# Nanobody mutations against a bacterial NifU domain protein

The target was the bacterial NIF system FeS cluster assembly NifU C-terminal domain-containing protein.

Target sequence: MDSKEKTIELIEQALETVRPYLHADGGDVKFVELTDDMTVKLELQGSCQSCPMSAMTFRAGLEESIRKAVPYVNKVVSSNVPELA

Starting nanobody, numbered sequentially: QVQLQESGGGLVQAGGSLRLSCTTSGFTSSLHIISWFRQAPGEEREFVGAINIIVDATYYADSVKGRFTISRDNAKNTFYLQMNSLKTEDTAVYYCAASTSFMADFGNEADMNYWGQGTQVTVSS

All structures and outcomes here were computed, not measured.

## A to S at position 57

In CDR2, binder A57 rested against target E64. Introduced into this binder, A to S was a predicted improvement for binding, and it was carried forward. Serine kept E64, touched target A60 and hydrogen-bonded to its backbone. Binder V55 also reached target G61, and the binder F106 backbone bonded to target T57. The small hydroxyl probably helped seat the loop against the helix.

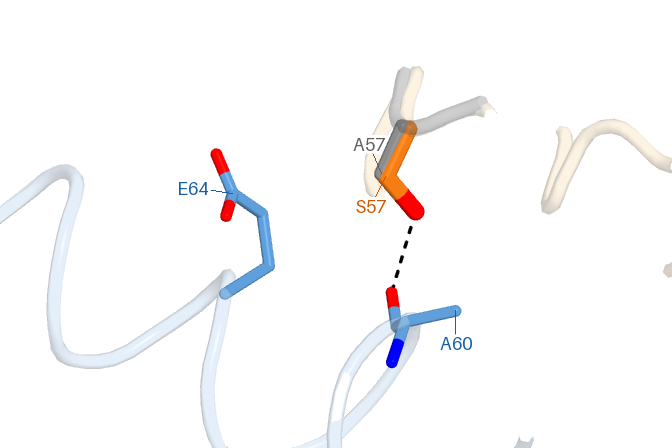
A to S at position 57 near target A60 and E64, with the old side chain gray, the new one orange and target residues blue. In every panel, a dashed line is a polar contact in that particular model; a bond that most other predictions lack is treated as absent in the text.

## H to K at position 32 and T to K at position 100

Binder H32 in CDR1 lay against target Y21, while T100 in CDR3 grazed target D25. Against the parent sequence, the double lysine variant won on predicted affinity, and both mutations were kept. The lysines made the same contacts as their predecessors, while binder M103 traded packing on target L62 for D25. Positive charge may have suited this acidic target, but neither mutation was tested alone.

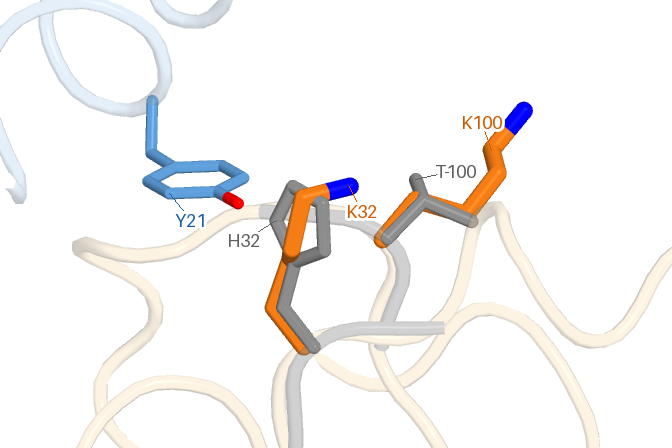
H to K at position 32 and T to K at position 100, with target Y21.

## L to I at position 31 and S to V at position 57

Binder L31 in CDR1 had no lasting contact, whereas S57 engaged target A60 and E64. Together, the mutations pushed predicted binding sharply downward and were dropped. I31 stayed unengaged, V57 kept only E64, and binder V55 lost its packing on target G61 and E64. Branched valine, lacking a hydroxyl, may have unseated CDR2, though an effect of I31 could not be excluded.

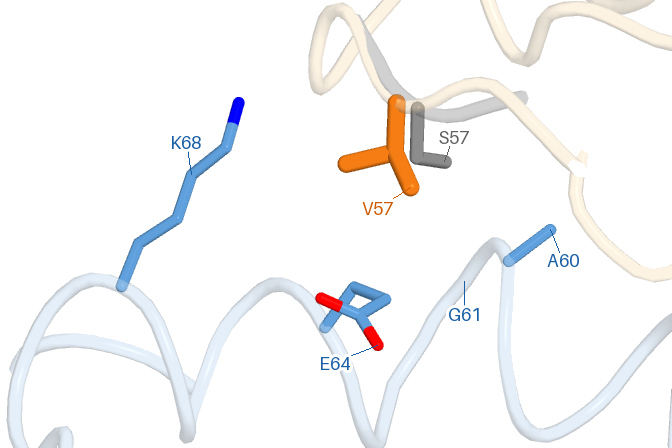
S to V at position 57, with target A60, G61, E64 and K68.

## S to N at position 101

Binder S101 in CDR3 hydrogen-bonded to target D25. Asparagine was a neutral change for modelled binding, so the parent sequence stood. N101 preserved the bond and added packing on D25, suggesting that either small hydrogen-bond donor could satisfy the carboxylate.

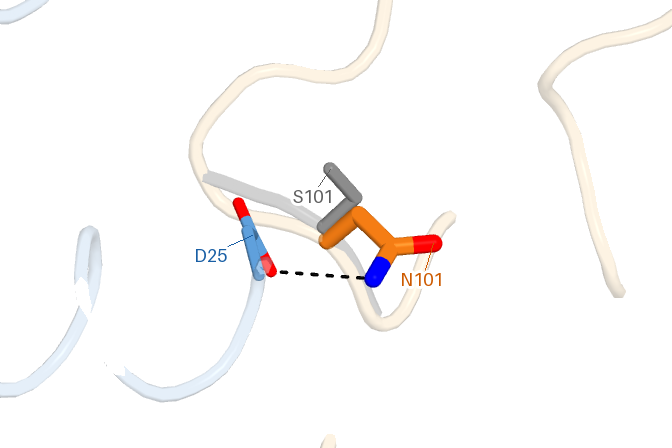
S to N at position 101, with target D25.

## N to R at position 52

In the parent sequence, N52 of CDR2 only brushed target A60 and G61. The arginine variant lost heavily on predicted affinity and was discarded. It could not be placed reliably on the target, so its contacts were unknown. A long, charged side chain may not have fitted so near the helix.

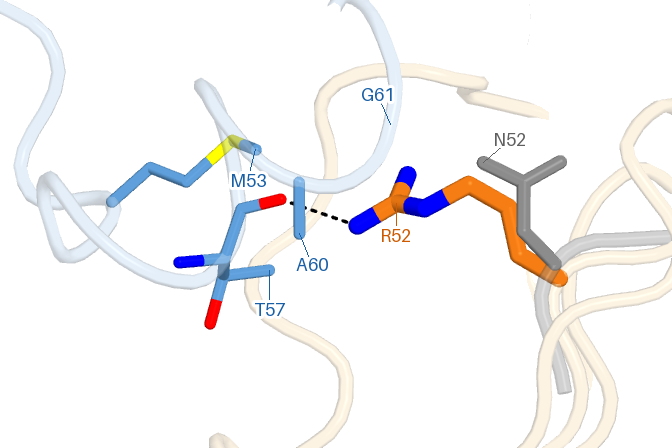
N to R at position 52, with target M53, T57, A60 and G61.

## F to S at position 106

Binder F106 in CDR3 covered target M56, T57 and A60. Serine left computed binding basically where it was and was not adopted. S106 only skimmed M56, and binder S57 stopped packing on A60. Despite its contacts, the aromatic ring appeared dispensable.

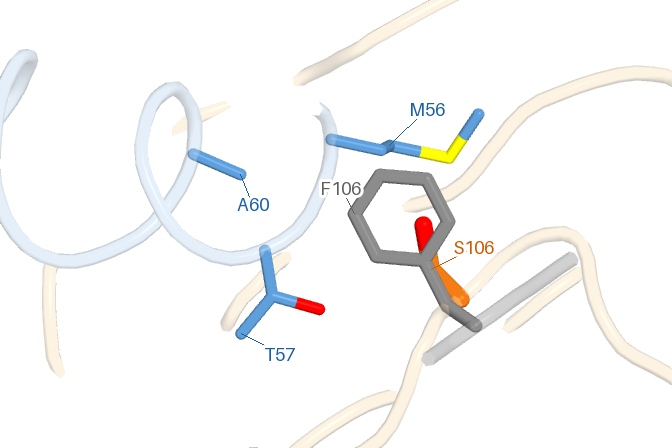
F to S at position 106, with target M56, T57 and A60.

## D to Y at position 105

Binder D105 in CDR3 made glancing contact with target S54, M56 and T57. Tyrosine was a large setback for predicted binding, and aspartate stayed. No dependable model of the complex emerged, so crowding by the bulky ring remained only a possible explanation.

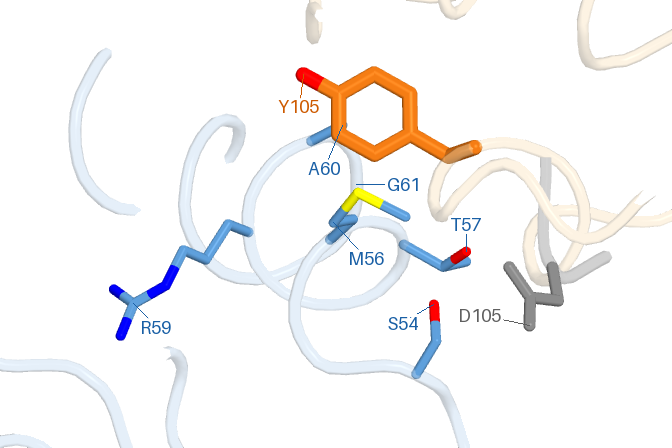
D to Y at position 105, overlaid on the parent's pose near target S54, M56 and T57.

## F to Y at position 102

Binder F102 in CDR3 nestled among target V18, Y21, L22 and G61, its backbone bonded to target D25. Against the parent sequence, the tyrosine variant lost on predicted affinity and was set aside. Y102 retained those contacts and added a hydrogen bond to the G61 backbone. That bond probably did not repay the cost of burying a hydroxyl in a hydrophobic pocket.

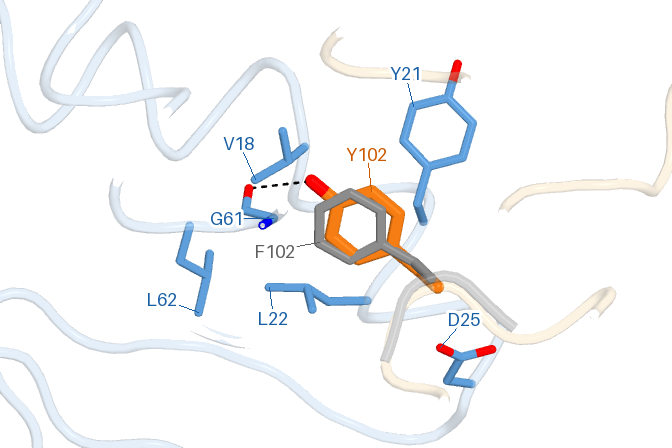
F to Y at position 102, with target V18, Y21, L22, D25 and G61.

## S to N at position 57 and F to W at position 106

Binder S57 contacted target A60 and E64, and binder F106 lay on target M56, T57 and A60. The pair drove expected binding far downward and was rejected. N57 kept E64 and the A60 hydrogen bond and bonded to target K68, but no longer packed on A60. W106 lost packing on M56 and T57, and binder V55 came away from target G61 and E64. Extra bulk at either position may have prevented a close fit.

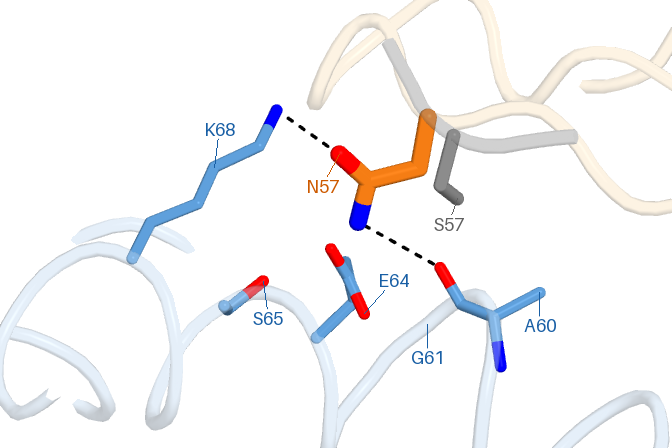
S to N at position 57, with target A60, G61, E64, S65 and K68.

## M to L at position 112

Binder M112 in CDR3 had no persistent contact with the target. Leucine was an improvement for predicted binding and entered the parent sequence. L112 made no stable contact either, so the interface did not explain the gain. An indirect effect on loop shape was possible.

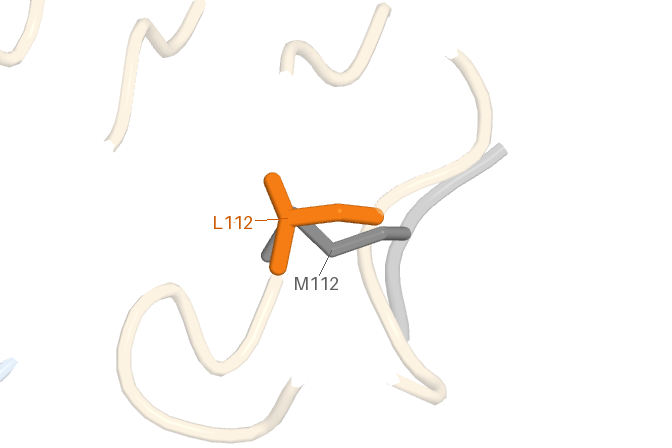
M to L at position 112, with no target residue near enough to draw.

## K to T at position 100 and G to D at position 107

In CDR3, K100 now had no regular target partner, and G107 lightly touched target M56. This variant lost badly on computed affinity and was not kept. T100 remained unengaged, while D107 pressed on M56. Binder D105 gained a bond to target T57 but lost packing on S54, and binder Y59 left target L84. Both mutations made the binder more negative, which plausibly disfavored an acidic partner, but their effects were not separated.

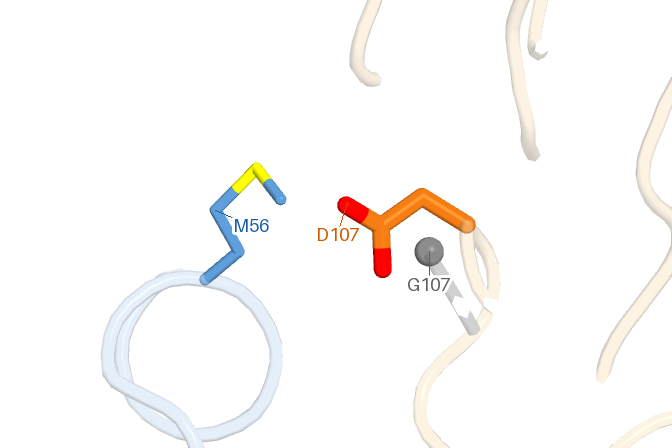
G to D at position 107, with target M56.

## V to Y at position 55

Binder V55 in CDR2 fitted against target G61, E64 and S65, with a backbone hydrogen bond to K68. Tyrosine pushed predicted binding steeply downward, so valine remained. The ring added packing on target V18 and K68, and binder N52 and Y59 settled on target A60. However, binder positions 55 and 56 lost their backbone bonds to K68, and Y59 lost target L84. The larger residue probably displaced the loop.

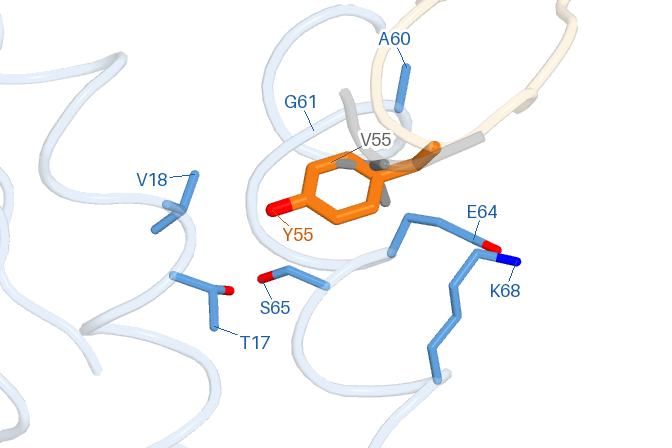
V to Y at position 55, with target V18, G61, E64, S65 and K68.

## Y to F at position 59 and D to N at position 105

Binder Y59 in CDR2 leaned on target M56, R59 and L84, while binder D105 now touched and hydrogen-bonded to target S54. The pair was neutral for modelled binding and was not carried forward. F59 and N105 reproduced these contacts, suggesting that neither the tyrosine hydroxyl nor the aspartate charge was essential.

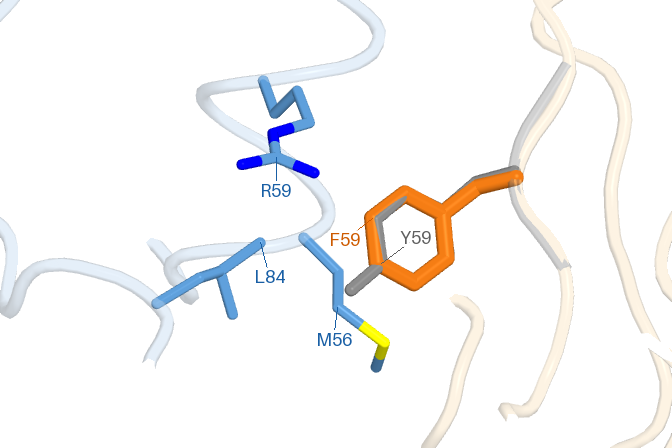
Y to F at position 59, with target M56, R59 and L84.

## F to Y at position 102, with L112 present

In the updated parent sequence, F102 still occupied the pocket of target V18, Y21, L22 and G61. The tyrosine variant lost on predicted affinity, this time by a wide margin, and was dropped. Y102 again kept the existing contacts and bonded to the G61 backbone, consistent with a penalty for buried polarity. The contacts did not explain the larger loss.

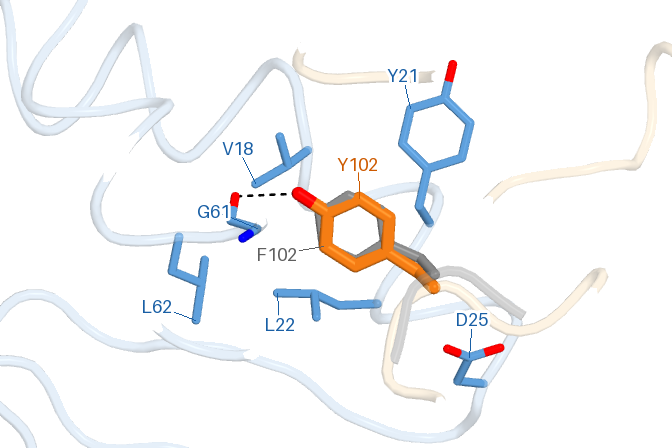
F to Y at position 102, with target V18, Y21, L22, D25 and G61.

## V to H at position 55

Binder V55 sat on target G61, E64 and S65 and bonded through its backbone to K68. Histidine sent expected binding far downward and was rejected. Its placement was too uncertain to assign contacts. As with tyrosine, a ring may have been too large here.

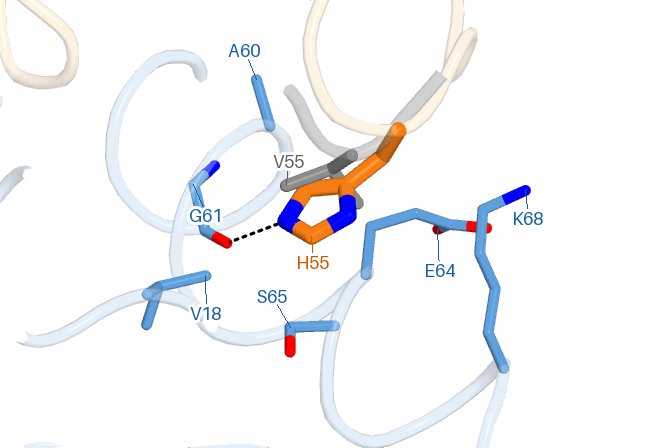
V to H at position 55, with target G61, E64, S65 and K68.

## Y to G at position 59 and S to G at position 101

Binder Y59 contacted target M56, R59 and L84, and binder S101 bonded to target D25. The glycines were a major setback for predicted binding, leaving the parent sequence unchanged. G59 lost its partners, and G101 scarcely reached D25. Backbone bonds from binder D56, M103 and A104 to target K68, D25 and T57, respectively, also disappeared. Missing side chains and added flexibility probably loosened both loops, though neither mutation was isolated.

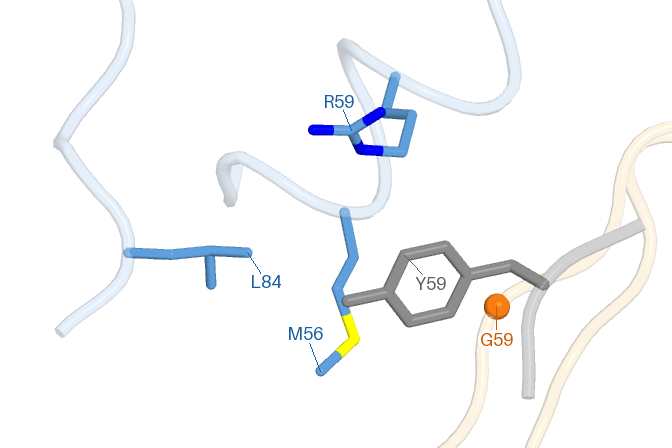
Y to G at position 59, with target M56, R59 and L84.

## F to I at position 102

Binder F102 spanned target V18, Y21, L22 and G61. Against the parent sequence, the isoleucine variant lost heavily on computed affinity and was discarded. I102 kept its backbone bond to target D25 and most of the pocket, but missed G61. Binder M103 lost its backbone bond to D25, and binder Y59 lost target L84. Hydrophobicity alone seemed insufficient without the ring's reach and flat shape.

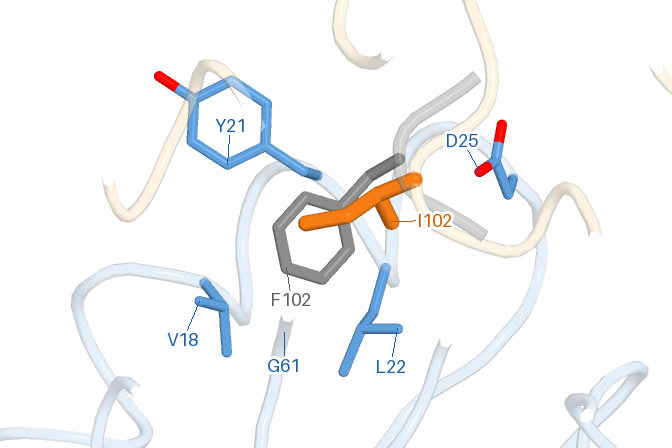
F to I at position 102, with target V18, Y21, L22, D25 and G61.

## The resulting design and the target's preferences

The best design combined A to S at position 57, H to K at position 32, T to K at position 100 and M to L at position 112. Its predicted binding was far better than that of the starting nanobody, and its interface was modelled with confidence.

Final sequence: QVQLQESGGGLVQAGGSLRLSCTTSGFTSSLKIISWFRQAPGEEREFVGAINIIVDSTYYADSVKGRFTISRDNAKNTFYLQMNSLKTEDTAVYYCAASKSFMADFGNEADLNYWGQGTQVTVSS

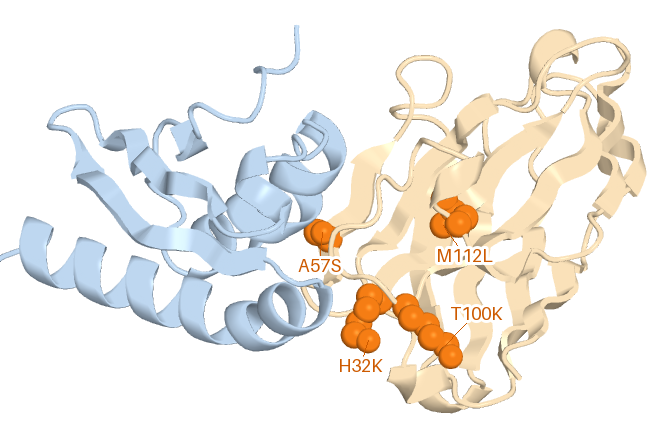
The final complex, with the target pale blue, the binder pale orange and mutated side chains as orange spheres.

In CDR3, the predictions favored phenylalanine at position 102, filling the pocket of target V18, Y21, L22 and G61. Target D25 was held by the backbones of binder F102 and M103 and by a small donor, serine or asparagine, at 101. In CDR2, they favored compact residues against the helix spanning target A60 to K68, namely valine at 55 and serine at 57, with an aromatic ring at 59. Lysines at 32 and 100 helped as a pair, and leucine at 112 helped without steady contact, while position 106 tolerated losing its ring.

The predictions argued against rings at binder position 55, arginine at 52, tyrosine at 105, and tyrosine or isoleucine at 102. Paired mutations also cautioned against larger residues at 57, added negative charge in CDR3, and glycines at 59 and 101. Overall, they favored preserving a close fit and existing backbone hydrogen bonds over adding contacts with larger side chains.